# Side-chain swaps in a minibinder against a DUF3303 protein

How do you cover a helical surface where leucine, methionine and phenylalanine sit among histidine, glutamine and glutamate? A binder has to bury the greasy groups without stranding the polar ones away from water. That is the problem posed by this site on a DUF3303 domain-containing protein from Autographiviridae. Every structure and binding outcome here is a prediction from a modelled interface, not a measurement.

Target: MTRTYQLFLGRNIPTGGVVTDDQFDTFLQHVPFDGFTITDAVGYWKGEPEATKVLTVCTDVDDARVMQTAELYKGMFQQEAVAIQELPAMAFV

Starting 89-residue minibinder: SSEEISKEEVVKLLKENPKEVFVLLVKLEDDEEGLEHFIEIISSLEDEDFKSFLSNAPKIVDGFSEDGQDFIFKVLQEVVAARQELRAQ

Structure prediction before any mutation:
Amino acid sequence: MTRTYQLFLGRNIPTGGVVTDDQFDTFLQHVPFDGFTITDAVGYWKGEPEATKVLTVCTDVDDARVMQTAELYKGMFQQEAVAIQELPAMAFV
Amino acid sequence: SSEEISKEEVVKLLKENPKEVFVLLVKLEDDEEGLEHFIEIISSLEDEDFKSFLSNAPKIVDGFSEDGQDFIFKVLQEVVAARQELRAQ
């Protein structure tokens, strides 16, 4: 049984600067999923915008690698949190 | 190095020369027992020190070869997985 997971990866680093395109590309080269989609977005919190990458992956329900990927990103880039959303499985036609 | 590194030595290196922790790691690629010990140490660090280990990786990874970078990232995933398993107990 599969699900769709979205990881909301904010690019602001609290200690200063942003996650660069090169850093983000290197991170993506090592995520453990065979396939995923990256969408550019802007997150808003209390009126403040943040450039955001949304990683969307379809994988097994409760796949431990989803939380592990979020925790790795959180630790590497000093994030306060990484939002994860679970959605119904994708159809592949 | 074939000698076992201690948790206290890792914490000291993270403060003084964090790149050296990753140099030691890359040398363990063909040392299964040494690597297992390293992962156990990192995954069991206090939260402050574990965060320091992870946050230093993007700062230093460009200084390694492509193969070294791939190995470092593989281990990062393994320590995160190991730490989550410890927290589940």

The binder meets the target with its fourth and fifth helices. Each trial is built on, and compared with, the best design so far, called the parent sequence.

## Trial 1: L54K

Binder Leu54, in helix 4, rests against target Gly75. Swapping it for lysine is predicted to be very harmful, and no reliable bound arrangement emerges. Glycine leaves the target's backbone exposed, so the likely problem is burying a charge where leucine provides a nonpolar cover.

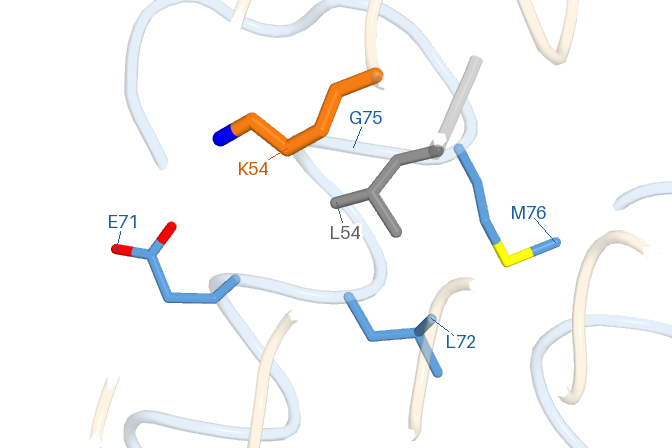
L54K, with the old side chain in gray, the new one in orange, and target Glu71, Leu72, Gly75 and Met76 in blue. These views use one predicted model apiece and draw its polar contacts as dashes; a bond that most other predictions lack is treated as absent in the text.

## Trial 2: Q84M

Gln84, on binder helix 5, lies against target Gln68. With methionine there, the design ranks about the same, so the parent sequence stays. Met84 reaches target Met67 and Glu71 as well as Gln68, but touching more residues brings no evident gain.

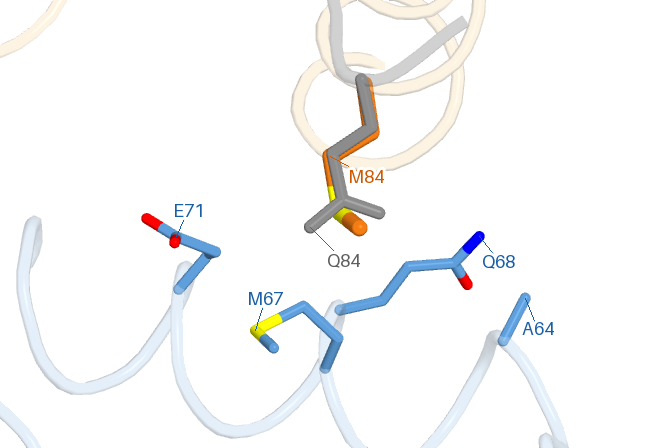
Q84M beside target Ala64, Met67, Gln68 and Glu71.

## Trial 3: E46P

Glu46 sits in a binder loop and makes no lasting contact with the target. Proline is predicted to be harmless, though it is not adopted. It also stays off the interface, and the loop presumably tolerates its restricted backbone.

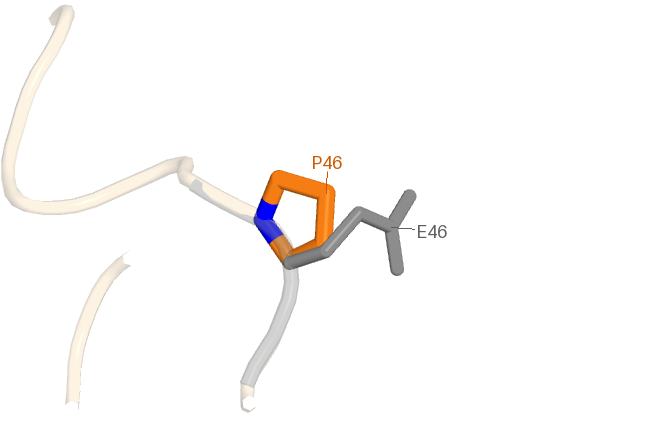
E46P, with no target residue close enough to draw.

## Trial 4: P58I/Q69Y/D70Y

Binder Pro58, in helix 4, nestles against target Met76 and Phe77. On helix 5, Gln69 grazes target Thr26 and His30, and Asp70 hydrogen-bonds to that histidine. The triple swap ranks far lower and has no dependable placement on the target. Three larger side chains may crowd the interface, but none can be blamed individually.

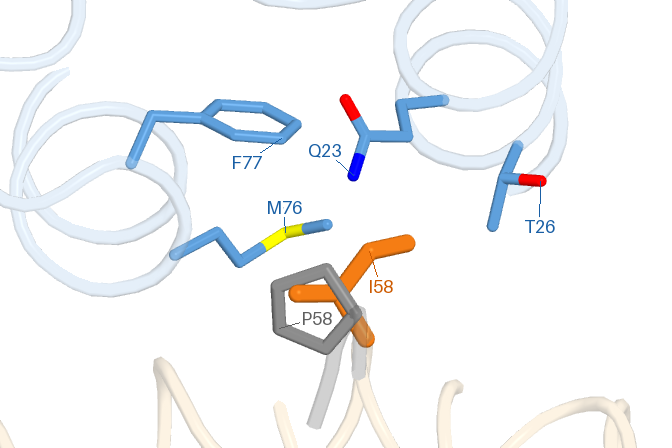
P58I near target Gln23, Thr26, Met76 and Phe77.

## Trial 5: D70E

This swap lengthens binder Asp70, the hydrogen-bond partner of target His30, by one methylene. The modelled interaction is essentially unchanged, and aspartate stays. Glu70 only brushes His30, which suggests that this hydrogen bond is dispensable, at least while the negative charge remains.

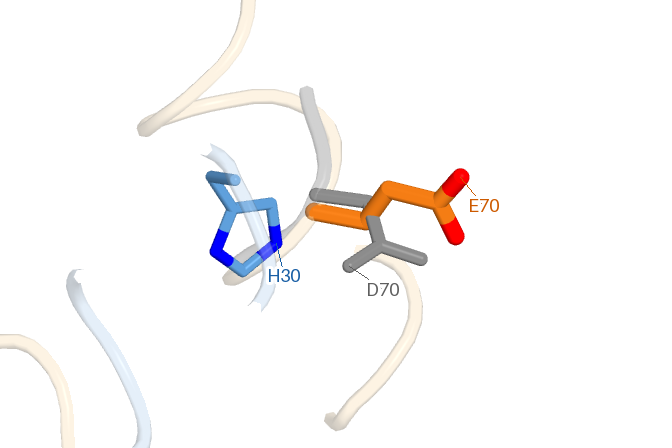
D70E next to target His30.

## Trial 6: Q69M/D70R/F73D

All three positions lie on binder helix 5. Gln69 skims target Thr26 and His30, Asp70 bonds to His30, and Phe73 presses against Thr26, His30 and Met76. The modelled interface deteriorates sharply, leaving no trustworthy complex to inspect. Trading an aromatic ring for a carboxylate that is costly to bury is a plausible cause, although the other swaps, including a charge reversal, may contribute.

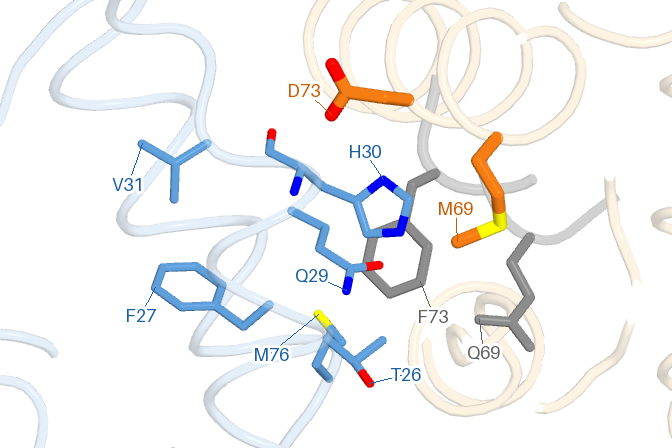
F73D and Q69M with target Thr26, Phe27, His30 and Met76 among the residues drawn.

## Trial 7: I39V/A81G/Q84M

Binder Ile39, in helix 3, has no steady partner on the target, while Ala81 and Gln84 on helix 5 both lean on target Gln68. The combination ranks higher and becomes the parent sequence.

Val39 stays off the interface, Gly81 hardly reaches Gln68, and Met84 lies against target Met67 and Gln68. Elsewhere, binder Phe73 picks up target Phe27, and binder Gln77 gains target Leu72 while losing its hydrogen bond to the His30 backbone. Perhaps helix 5 settles a little differently. Q84M alone makes no real difference in trial 2, so the gain seems to need at least one of its companions.

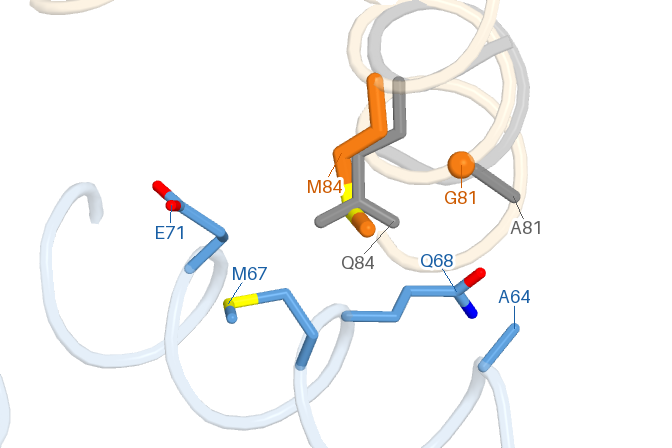
Q84M and A81G facing target Ala64, Met67, Gln68 and Glu71.

## Trial 8: L54I/L76T/V80L

Binder Leu54 covers target Gly75. On helix 5, Leu76 and Val80 both contact target Leu72, and Val80 also meets Gln68. With these swaps the modelled interaction gets much weaker, and the binder's position becomes uncertain. Shape may matter as much as greasiness: isoleucine branches nearer the backbone, threonine is shorter and more polar, and leucine needs more room than valine. Their effects cannot be separated here.

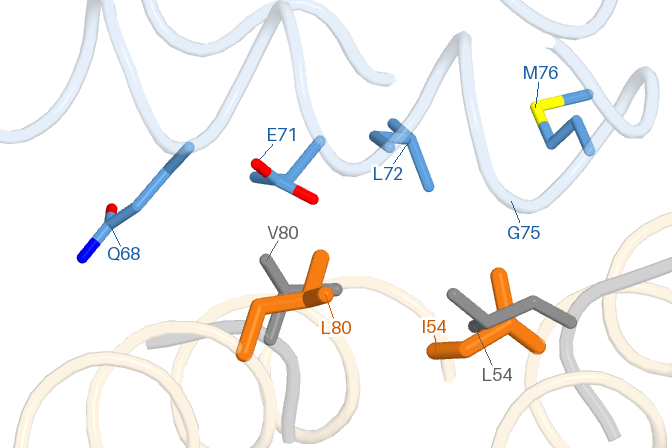
V80L and L54I with target Gln68, Glu71, Leu72, Gly75 and Met76.

## Trial 9: L54I/P58K/G81K

In the parent sequence, Leu54 sits over target Gly75, Pro58 meets target Met76 and Phe77, and Gly81 lightly touches target Gln68. The variant ranks far lower, with no convincing docked structure. Two long, charged lysines may fit poorly where compact residues approach the target. L54I is also suspect, since trial 8 shares it, but neither trial isolates it.

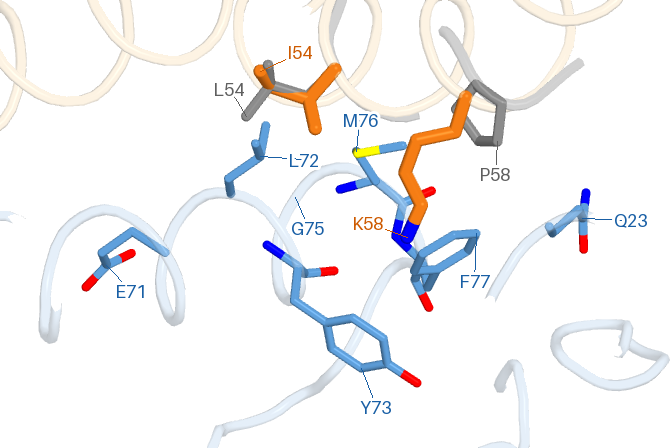
P58K and L54I laid onto the earlier design's pose, near target residues including Leu72, Gly75, Met76 and Phe77.

## Trial 10: K51P/D70E/M84V

Binder Lys51, in helix 4, just reaches target Gly75, Asp70 hydrogen-bonds to target His30, and Met84 contacts target Met67 and Gln68. Together the swaps are predicted to be strongly harmful.

Pro51 still grazes Gly75, Glu70 only skims His30, and Val84 keeps Met67 but exchanges Gln68 for Glu71. Binder Phe73 loses target Phe27, while binder Gln77 regains its bond to the His30 backbone, reversing two changes from trial 7. D70E alone is harmless in the starting design, so suspicion falls on proline disturbing the helix, the shorter valine, or both.

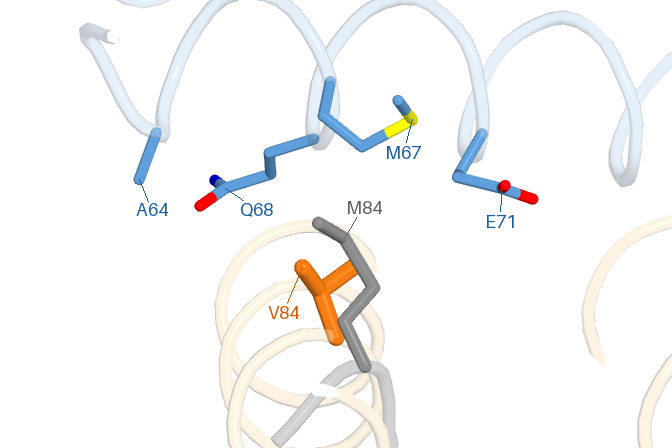
M84V beside target Ala64, Met67, Gln68 and Glu71.

## Trial 11: Q77F

Gln77, on binder helix 5, lies against target Pro32 and Leu72. With phenylalanine in its place the modelled interface improves, and the swap joins the parent sequence.

The ring keeps both contacts and adds target His30, Val31, Gln68 and Thr69, bridging two stretches of the target chain. As the only swap, it earns the credit. The glutamine in this parent already lacks its backbone hydrogen bond, so the likely gain comes from replacing an underused polar amide with a broad nonpolar surface.

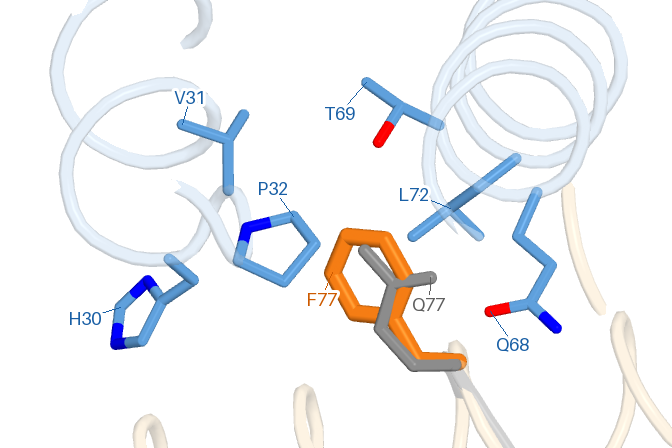
Q77F among target His30, Val31, Pro32, Gln68, Thr69 and Leu72.

## Trial 12: K51R/D62E/R87K

On binder helix 4, Lys51 and Asp62 brush target Gly75 and Thr26, respectively. Arg87, on helix 5, has no consistent target contact. The ranking hardly moves, and the parent sequence is retained. Arg51 still skims Gly75, Glu62 now grazes target Gln23, and Lys87 remains unengaged. These swaps preserve charge at peripheral positions, which probably explains their mildness.

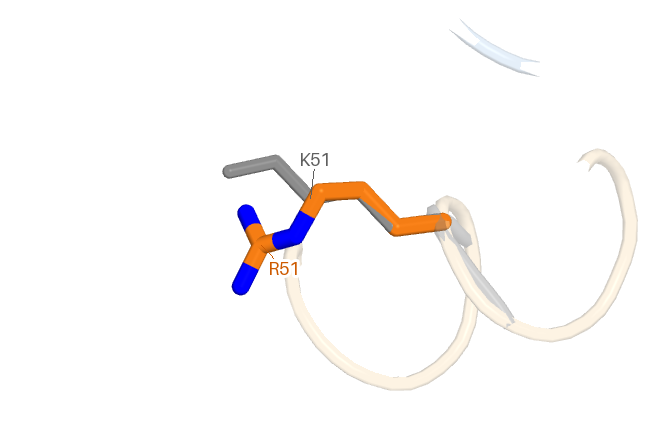
K51R, with no target residue within drawing distance.

## Trial 13: L24R

Leu24 belongs to binder helix 2 and has no stable contact with the target. Arginine leaves the modelled interaction about as strong as before and is not kept. It finds no target partner either, which may be why a new charge is tolerated here and not at position 54.

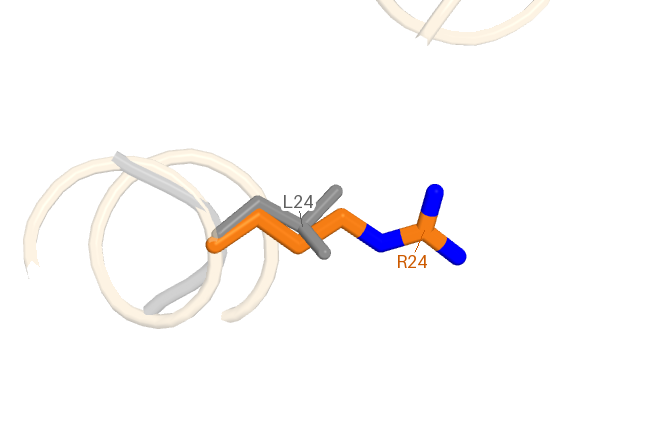
L24R, with no target residue near enough to appear.

## Trial 14: K51R

Binder Lys51, in glancing contact with target Gly75, now changes to arginine on its own. The design ranks level with the parent sequence, which stands. Arginine makes the same faint contact, apparently finding no use for its extra hydrogen-bond donors.

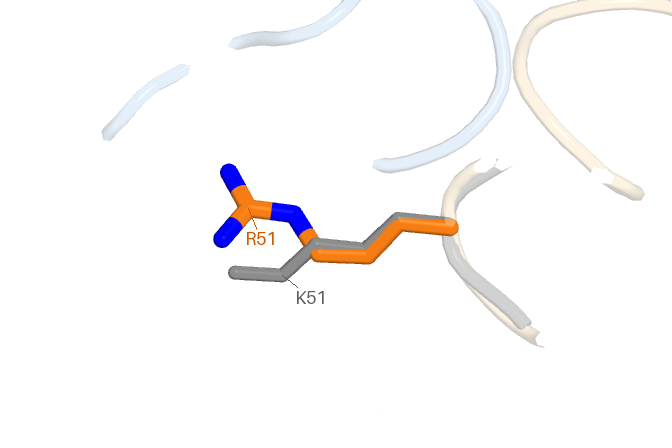
The single swap K51R, with no target residue close enough to show.

## Trial 15: E32P/S44A/K51R

Glu32 and Ser44, in binder helix 3, have no lasting target contacts, and Lys51 borders target Gly75. This set is predicted to be harmless but no help, so it is left behind. Pro32 and Ala44 stay off the interface and Arg51 remains marginal, consistent with an undisturbed binding face.

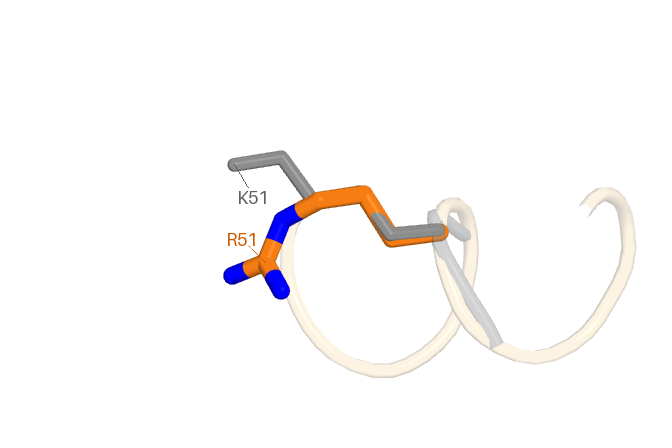
K51R from E32P/S44A/K51R, with no target residue in drawing range.

## Trial 16: L54Q/A57G/L76Y

On binder helix 4, Leu54 covers target Gly75 and Ala57 grazes target Met76. On helix 5, Leu76 meets target Leu72. The modelled interface deteriorates badly, and no credible binding geometry remains. Glutamine may bring polarity to a nonpolar contact, glycine may loosen the helix, and tyrosine may be too bulky. Any of these could contribute.

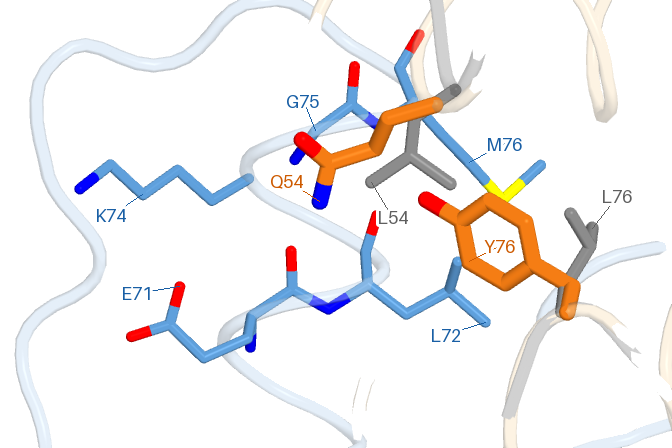
L54Q and L76Y laid onto the earlier design's pose, with target Glu71, Leu72, Lys74, Gly75 and Met76.

## Trial 17: I5L/H37R/K51R

Binder Ile5, in a loop, and His37, in helix 3, make no regular contact with the target, while Lys51 skims target Gly75. The modelled interaction holds steady, and the parent sequence is unchanged. Neither Leu5 nor Arg37 engages the target and Arg51 only brushes Gly75, so the interface probably sees little difference.

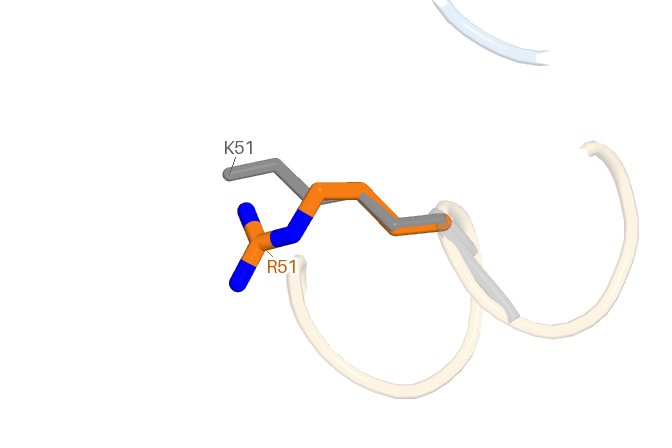
K51R from I5L/H37R/K51R, with no target residue near enough to include.

## The resulting design: I39V/Q77F/A81G/Q84M

The best design carries the swaps from trials 7 and 11. It ranks far higher than the starting sequence, and its interface is predicted with confidence.

Final sequence: SSEEISKEEVVKLLKENPKEVFVLLVKLEDDEEGLEHFVEIISSLEDEDFKSFLSNAPKIVDGFSEDGQDFIFKVLFEVVGARMELRAQ

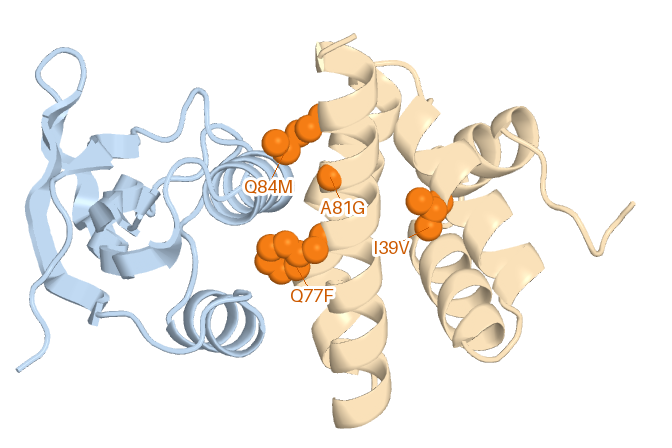
The final complex, with the target in pale blue, the binder in pale orange, and side chains that differ from the start as orange spheres.

## What this target wants from a binder

The predictions favor a nonpolar face on binder helix 5 built around two aromatic rings. Phe73 contacts target Thr26, Phe27, His30, Leu72 and Met76. Binder Phe77, the one swap predicted to help on its own, spans from target His30, Val31 and Pro32 to Gln68, Thr69 and Leu72. Aliphatic Leu76 and Val80 add cover over target Leu72, and Met84 extends the face to target Met67 and Gln68, though its benefit appears only together with Val39 and Gly81.

On helix 4, the models favor keeping Leu54 over target Gly75 and compact Pro58 against target Met76 and Phe77. Binder Ser55 makes a backbone-to-backbone hydrogen bond with Gly75 and touches target Gln78, but no swap tests it. At binder position 70, near target His30, either acidic residue is tolerated.

The predictions argue most directly against lysine at binder position 54. Combined swaps also caution against charge at 58, 73 or 81, reshaping 54, 58, 76, 80 or 84, and proline at 51, without singling out a culprit. The tested swaps away from the interface, and conservative ones at its rim, leave predicted binding about where it is when made without other changes.